# Side-chain replacements in a minibinder against a BolA-like protein

The target is a BolA-like protein from Ascomycota.

Target sequence: MSARTDTEAAQVQAASGVTIEGLRKKLEEQLDATYVEIEDMSGGCGQMFQAIIVSPQFAKKTTLARHRLVNGILKEEIAAIHAWTPKCHTPEEWEKKKPQA

Starting minibinder: GDEEVEETLDEIIDFGEIAKKSPAAKKEAKELIRLTKKMKKKSSKTKKEFLKGLREVEKDTDMTTMELMLAIINLLNKLLN

Predicted structure:
Amino acid sequence: MSARTDTEAAQVQAASGVTIEGLRKKLEEQLDATYVEIEDMSGGCGQMFQAIIVSPQFAKKTTLARHRLVNGILKEEIAAIHAWTPKCHTPEEWEKKKPQA
Amino acid sequence: GDEEVEETLDEIIDFGEIAKKSPAAKKEAKELIRLTKKMKKKSSKTKKEFLKGLREVEKDTDMTTMELMLAIINLLNKLLN
């Protein structure tokens, strides 16, 4: 039933409203993030995002504190989507994880 | 001391309340909150053992929110049983 499928697609778009650029801007502005990599894992439906977030504000914070900080900033977005999957690194930690050229 | 442990337990509950808003994490977040509230009622000794174990879990800074929740749940189950 093709009308049902169109309705489901519209429902997903209305429920999402969350975009990669919106997430990035919030993290850059509120977390002073120096590197943000976000991927939509839901095929462009804006329902499942995976992220790498690099911020100097994570320095000297426990892993729990880092995730609380990020998820607190994004609590309304988290409530609007199916899944939010961040990793939180300091710039120093991220430099050690990057492939060396 | 005792103040740090109580604050940490409250922070975990808040962490779980935000995670609970996401359908993918709702079940695990509810379990985390339930077990953490149970830990708040334990002796100071047990709660300090929890904090020590949490500090070990937190040495891995390459975890997602779900992985962190599951690690905390596992630690709570060990100490509450």
């Amino acid at each position: 039933m093709s009308a049902r499928t169109d309705t489901e697609a519209a429902q997903v778009q209305a429920a999402s409203g969350v975009t990669i650029e919106g997430l990035r801007k919030k993290l850059e502005e509120q977390l002073d993030a120096t590197y943000v990599e976000i991927e939509d894992m839901s095929g462009g439906c804006g329902q499942m995002f995976q992220a790498i977030i690099v911020s100097p504000q994570f320095a000297k914070k426990t892993t729990l504190a880092r995730h609380r900080l990020v998820n607190g900033i994004l609590k309304e977005e988290i409530a609007a989507i199916h899944a939010w999957t961040p990793k939180c690194h300091t710039p120093e930690e991220w430099e050690k994880k990057k492939p060396q050229a | 001391g005792d103040e740090e442990v109580e604050e940490t337990l409250d922070e975990i509950i808040d962490f779980g309340e935000i995670a609970k808003k996401s359908p993918a994490a709702k079940k695990e977040a509810k379990e985390l909150i339930r077990l953490t509230k149970k830990m708040k009622k334990k002796s100071s000794k047990t709660k300090k053992e929890f904090l020590k174990g949490l500090r070990e879990v937190e040495k891995d800074t390459d975890m997602t929110t779900m992985e962190l929740m599951l690690a905390i749940i596992n630690l709570l189950n060990k100490l509450l049983n």

All structures and changes in binding described here are predictions from a computational model that scores interfaces, not measurements.

## Round 1: D14P

Asp14, in the binder's first helix, forms a salt bridge with target Arg68. With proline in its place, predicted binding is reduced. Pro14 only rests against the arginine, and binder Glu11 loses its backbone hydrogen bond to the same residue. The missing charge is a likely cause, and proline may also strain the helix. The starting sequence remains the working design.

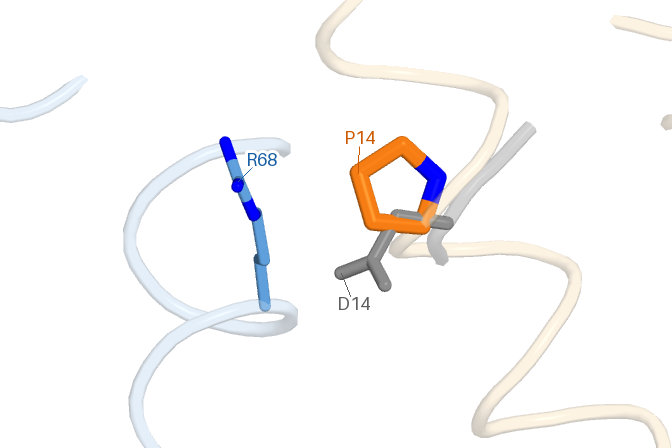
D14P beside target Arg68, with the old side chain in gray, the new one in orange and target residues in blue. Each close-up shows one of several predicted models, with close polar atoms joined by dashes; the discussion ignores those that don't recur across predictions.

## Round 2: A24S

Ala24, in the binder's second helix, lies against target His82 and Ala83 and shares a backbone-to-backbone hydrogen bond with His82. Replacing it with serine leaves predicted binding essentially unchanged. Ser24 preserves these contacts and adds a side-chain hydrogen bond to the His82 backbone, which may only repay the cost of taking its hydroxyl out of water. Alanine stays.

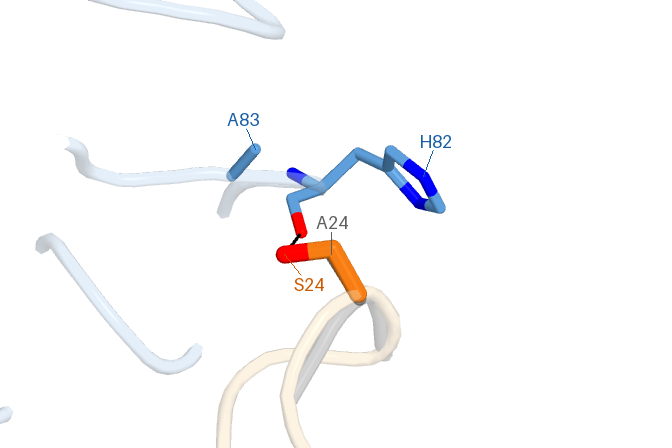
A24S with target His82 and Ala83.

## Round 3: D62E

Binder Asp62 sits in a loop, touching target Lys87 and His89 and forming salt bridges with Lys87 and Lys97. Glutamate keeps the charge on a longer side chain. The variant ranks lower. Glu62 pairs with Lys97 but loses Lys87 and His89, while binder Phe15 gains contact with target His67. Aspartate's shorter reach seems to position the charge better between the lysines, and it is retained.

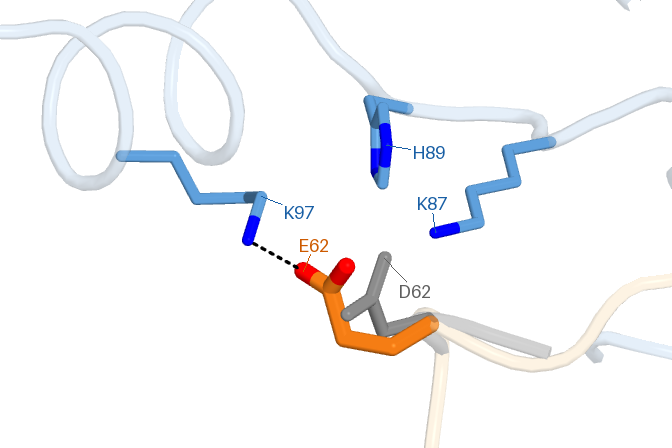
D62E with target Lys87, His89 and Lys97.

## Round 4: D62M

The same binder aspartate, which pairs with target Lys87 and Lys97, now becomes methionine. Predicted binding is much weaker. Met62 lies against both lysines and His89 but cannot form salt bridges, and binder Phe15 again reaches target His67. Together with the glutamate result, this suggests that the site needs a well-placed negative charge more than surface coverage. Asp62 stays.

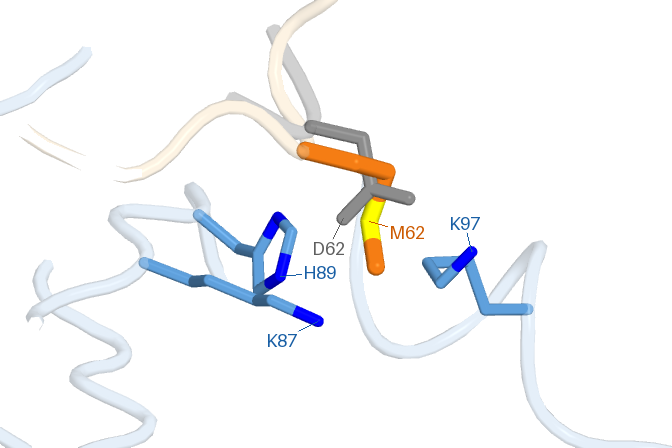
D62M with target Lys87, His89 and Lys97.

## Round 5: F15K

Phe15, in the binder's first helix, packs against target Leu64 and Arg68. Lysine here is predicted to impair binding severely, and the replacement is discarded. The model finds no reliable placement for this variant, so its contacts cannot be read. Plausibly, lysine removes a hydrophobic partner for Leu64 while bringing positive charge close to Arg68.

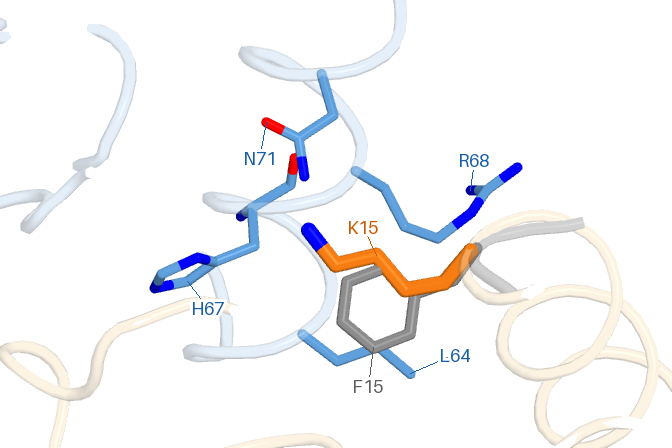
F15K laid onto the earlier design's pose, with target Leu64, His67, Arg68 and Asn71.

## Round 6: A24G

Glycine removes the methyl group of binder Ala24, the residue lying against target His82 and Ala83. The result is inferior by the score. The backbone hydrogen bond to His82 survives, but the packing disappears. Elsewhere, binder Thr65 loses its hydrogen bond to target Asn71, and binder Phe15 touches target His67. A small side chain probably helps both to fill this spot and to steady the helix, so alanine remains.

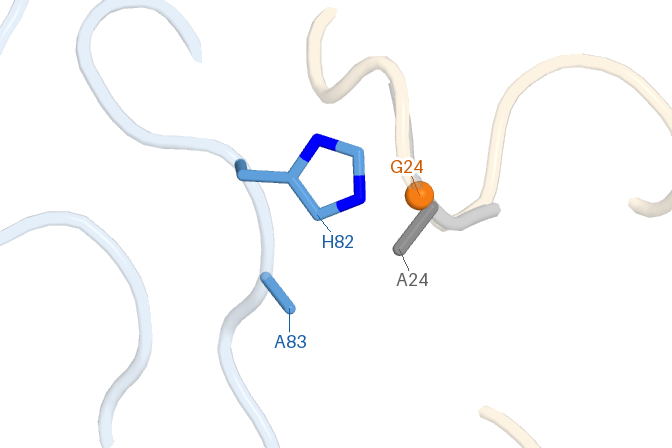
A24G with target His82 and Ala83.

## Round 7: E58N

Glu58, in the binder's third helix, touches target Thr62 and Thr63. Its side chain hydrogen-bonds to Thr62 and to the Leu64 backbone, and its own backbone bonds to Thr63. With asparagine, predicted binding is improved.

Asn58 gives up the hydrogen bond to Thr62 and the packing on Thr63, but its side chain now bonds to the backbones of both Thr63 and Leu64. These residues begin a target helix, where backbone groups are left exposed, and a short, neutral amide may fit them at less cost than a partly buried charge. E58N enters the working design.

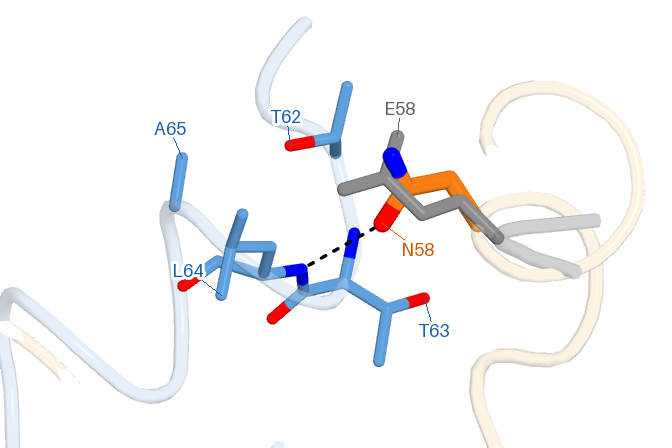
E58N with target Thr62, Thr63, Leu64 and Ala65.

## Round 8: A24E

Binder Ala24, still beside target His82 and Ala83, is exchanged for glutamate. This design ranks lower than the working design and is set aside. Glu24 keeps the packing and the backbone hydrogen bond, while binder Glu11 loses a salt bridge it has in the working design with target Arg68. The local contacts do not explain the drop, though a larger, charged group with no partner may be costly here.

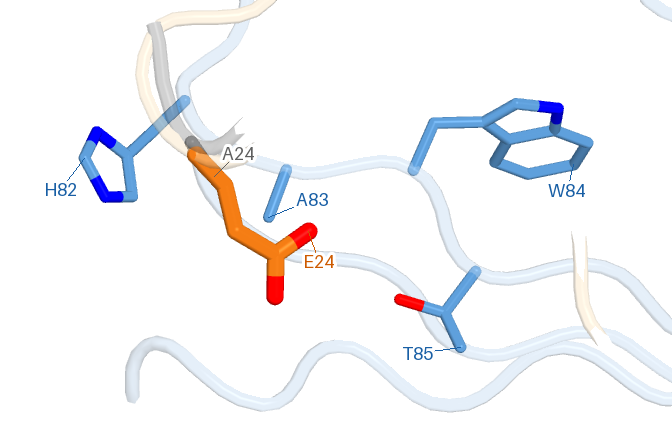
A24E with target His82, Ala83, Trp84 and Thr85.

## Round 9: D14T

Threonine replaces binder Asp14, the salt-bridge partner of target Arg68. Predicted binding is weaker. Thr14 merely touches the arginine, and binder Glu11 loses its backbone hydrogen bond to it. New contacts from Glu11 to target Leu64 and from binder Phe15 to target His67 do not compensate. Since proline and threonine both give up the salt bridge, charge is the simplest shared explanation. Asp14 is kept.

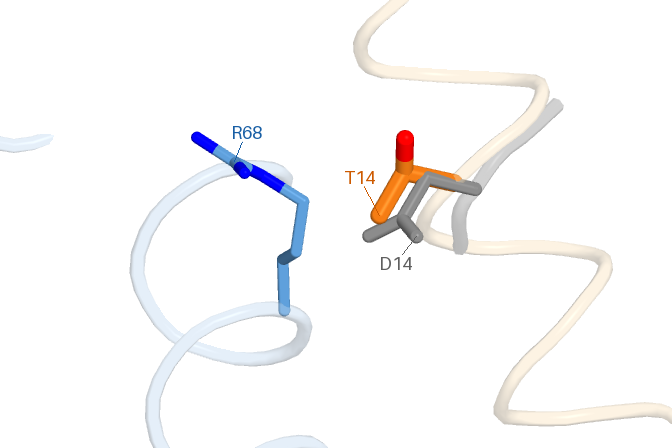
D14T with target Arg68.

## Round 10: D60N

In the working design, binder loop residue Asp60 hydrogen-bonds through its backbone to target Thr63. With asparagine, the design ranks about level. The same bond persists, as expected for a contact that does not involve the side chain, and the charge appears to matter little. The replacement is not carried forward.

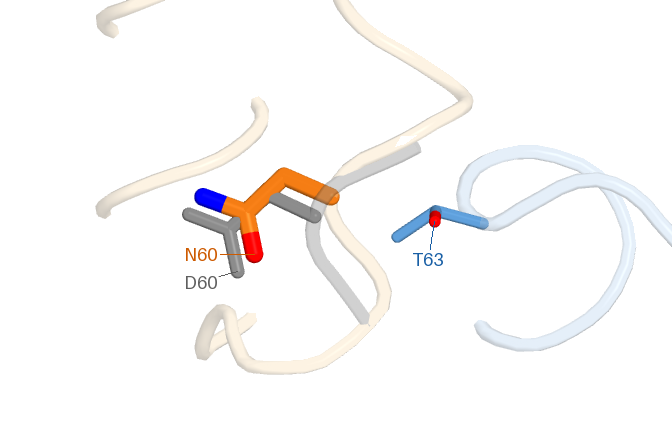
D60N with target Thr63.

## Round 11: T64W

Binder Thr64, in the same loop, rests on Thr85 and Lys87 of a target strand. Tryptophan takes its place, and predicted binding is sharply reduced. No dependable arrangement of the complex emerges, so any explanation is tentative: the large ring may not fit where the loop approaches the strand. Threonine stays.

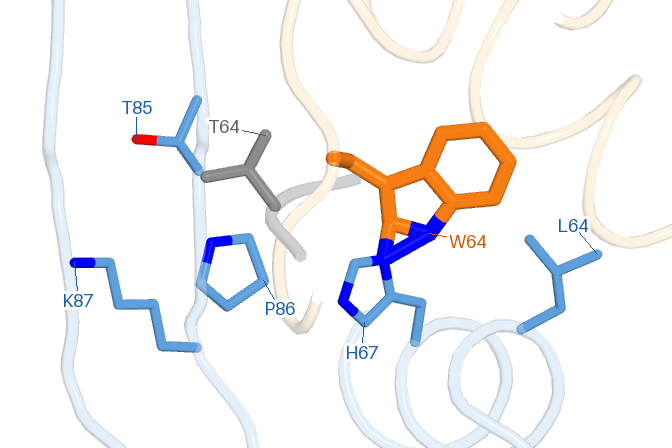
T64W with target Leu64, His67, Thr85, Pro86 and Lys87.

## Round 12: T64L

Leucine is tried next for binder Thr64, against target Thr85 and Lys87. The variant is far inferior by the score and is dropped. Leu64 of the binder touches the same residues, but neighboring Thr65 loses its hydrogen bond to target Asn71, and binder Phe15 meets target His67. Both leucine and tryptophan are larger and more hydrophobic than threonine, which suggests that a compact, polar residue lets this loop seat properly.

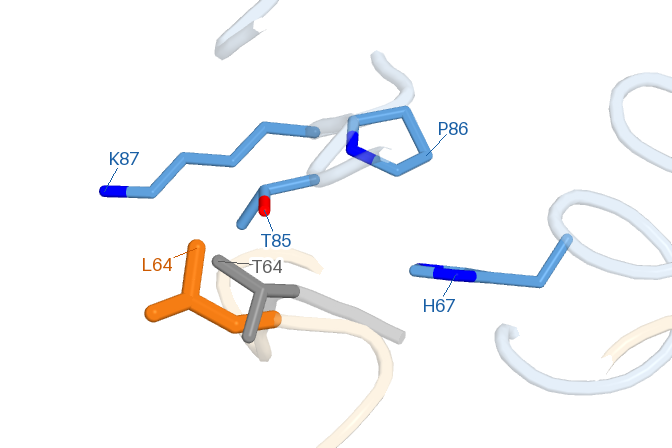
T64L with target His67, Thr85, Pro86 and Lys87.

## Round 13: L68Y

Leu68, in the binder's fourth helix, packs against target Thr63, Leu64 and His67. Changing it to tyrosine makes predicted binding much weaker. Tyr68 gains a hydrogen bond to the target Leu64 backbone but loses His67, which binder Phe15 now touches. Binder Asn58 loses its bonds to the target Thr63 and Leu64 backbones, and binder Thr65 its bond to target Asn71. The longer ring seems to disrupt the surrounding network for the sake of its own bond. Leucine is retained.

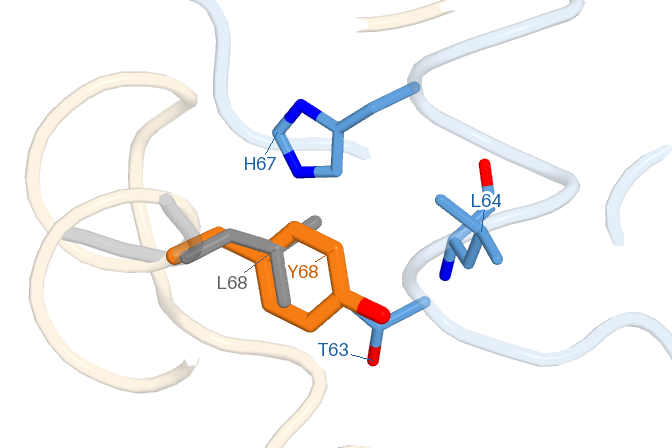
L68Y with target Thr63, Leu64 and His67.

## Round 14: T65Y

Thr65, at the start of the binder's fourth helix, hydrogen-bonds to target His67 and Asn71. The tyrosine replacement ranks far lower. Tyr65 lies against target His67, Trp84 and Pro86, and binder Phe15 also touches His67, but threonine's hydrogen bonds are gone. Tyrosine's hydroxyl is probably too far from the backbone to reproduce them, and the added packing is no substitute. Thr65 stays.

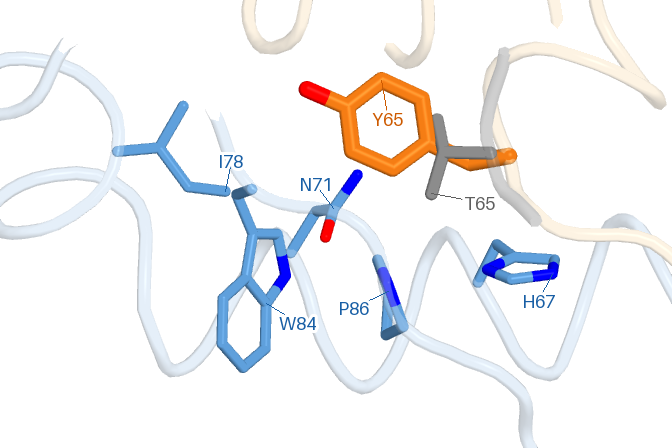
T65Y with target His67, Asn71, Ile78, Trp84 and Pro86.

## Round 15: M63E

Binder loop residue Met63 contacts the target through a backbone hydrogen bond to His67. Glutamate at this position is predicted to impair binding greatly. The hydrogen bond remains, so the interface contacts do not account for the loss. Methionine may support the loop's shape from within the binder, a role that a charged group would fill poorly. The working design keeps it.

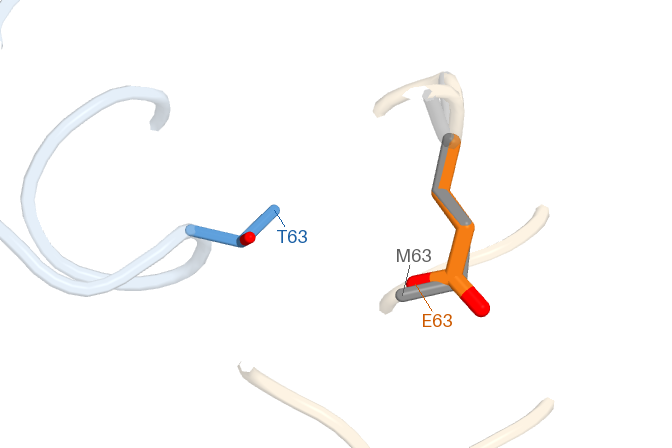
M63E with target Thr63.

## Round 16: A24P

Proline replaces binder Ala24, which touches target His82 and Ala83 and bonds to the His82 backbone. Predicted binding is greatly reduced. Pro24 still touches His82 but loses Ala83 and the hydrogen bond, and binder Ile18 parts from target Lys75. Proline has no backbone NH to donate. Serine, glycine and glutamate all keep the bond and fare better, so its loss likely explains much of the drop. Alanine is kept.

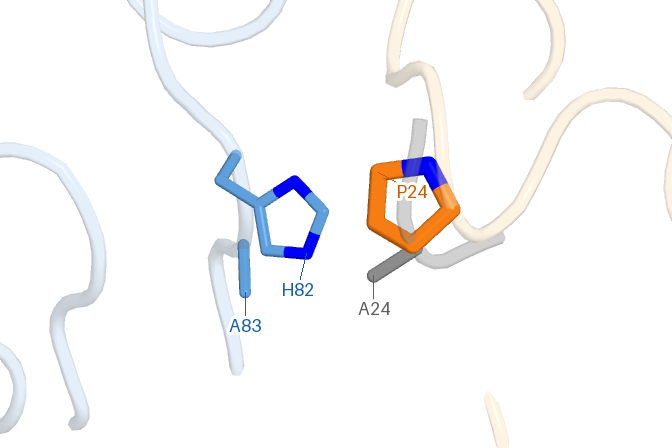
A24P with target His82 and Ala83.

## Round 17: F15L

Binder Phe15, lying against target Leu64 and Arg68, becomes leucine. This variant is superior by the score. Leu15 keeps Leu64 and trades Arg68 for His67, while binder Asp14 now packs against Arg68. Hydrogen bonds are lost from the binder Glu11 backbone to Arg68 and from binder Ser22 to the target His82 backbone.

Unlike lysine, leucine preserves the hydrophobic character, and its smaller shape may fit more comfortably than the ring. Contact with His67 is unlikely to be the whole reason, since Phe15 makes it in several lower-ranking variants. F15L joins E58N in the working design.

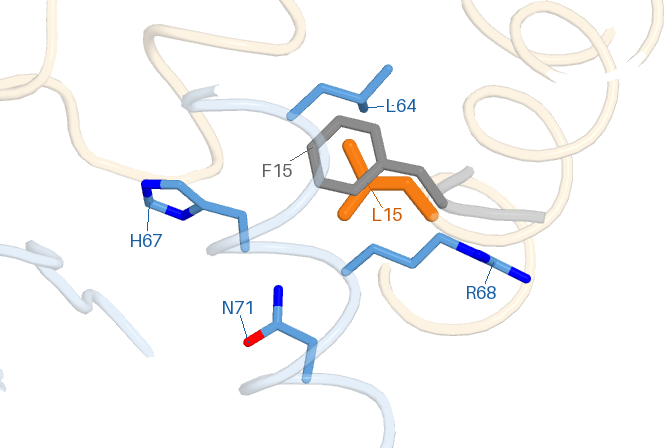
F15L with target Leu64, His67, Arg68 and Asn71.

## Round 18: T61K

In the working design, binder loop residue Thr61 touches target Arg66 and Glu93, and its backbone hydrogen-bonds to target His89. With lysine, predicted binding is about the same. The lysine keeps the packing but loses the hydrogen bond and brings its positive charge near Arg66. Attraction to Glu93 might offset this, although no salt bridge forms. Threonine stays.

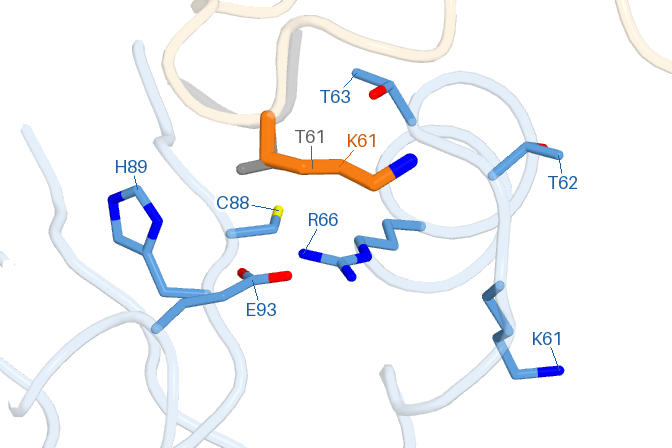
T61K with target Lys61, Thr62, Thr63, Arg66, Cys88, His89 and Glu93.

## The final design

The best design carries E58N and F15L. It ranks far higher than the starting design, and its interface is predicted with confidence.

Final sequence: GDEEVEETLDEIIDLGEIAKKSPAAKKEAKELIRLTKKMKKKSSKTKKEFLKGLREVNKDTDMTTMELMLAIINLLNKLLN

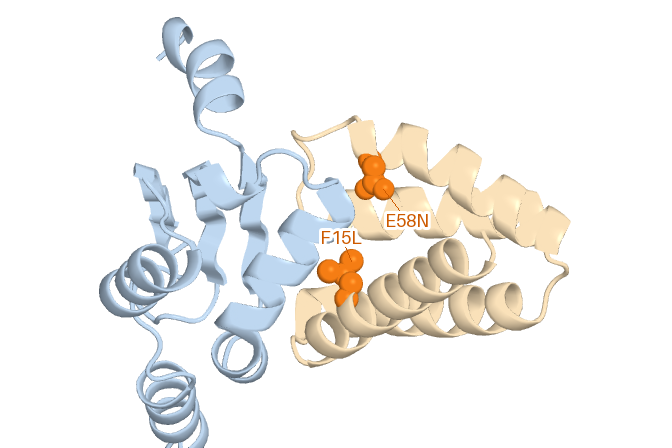
The final complex, with the target in pale blue, the binder in pale orange and the side chains that differ from the start as orange spheres.

## What this target wants from a binder

The predictions favor moderately sized hydrophobic residues around target Leu64 and His67, supplied by binder Leu15 and Leu68. Lysine at binder position 15 and tyrosine at 68 are best avoided.

Around this patch, they favor short polar side chains: binder Asn58 for the backbone of target Thr63 and Leu64, binder Thr65 for target His67 and Asn71, and binder Thr64 against the target strand. Bulky replacements for either threonine rank much lower, even when they make contact.

The target's basic residues call for well-placed acids, with binder Asp14 facing Arg68 and binder Asp62 between Lys87 and Lys97. Removing either charge, or lengthening Asp62, reduces predicted binding.

Beside target His82 and Ala83, the model prefers alanine or serine at binder position 24, offering a small side chain and a free backbone NH. Glycine, glutamate and especially proline are disfavored. In the binder's loop, positions 60 and 61 tolerate the replacements tried, whereas the predictions favor keeping methionine at 63 over glutamate, even though its contact with the target runs through the backbone.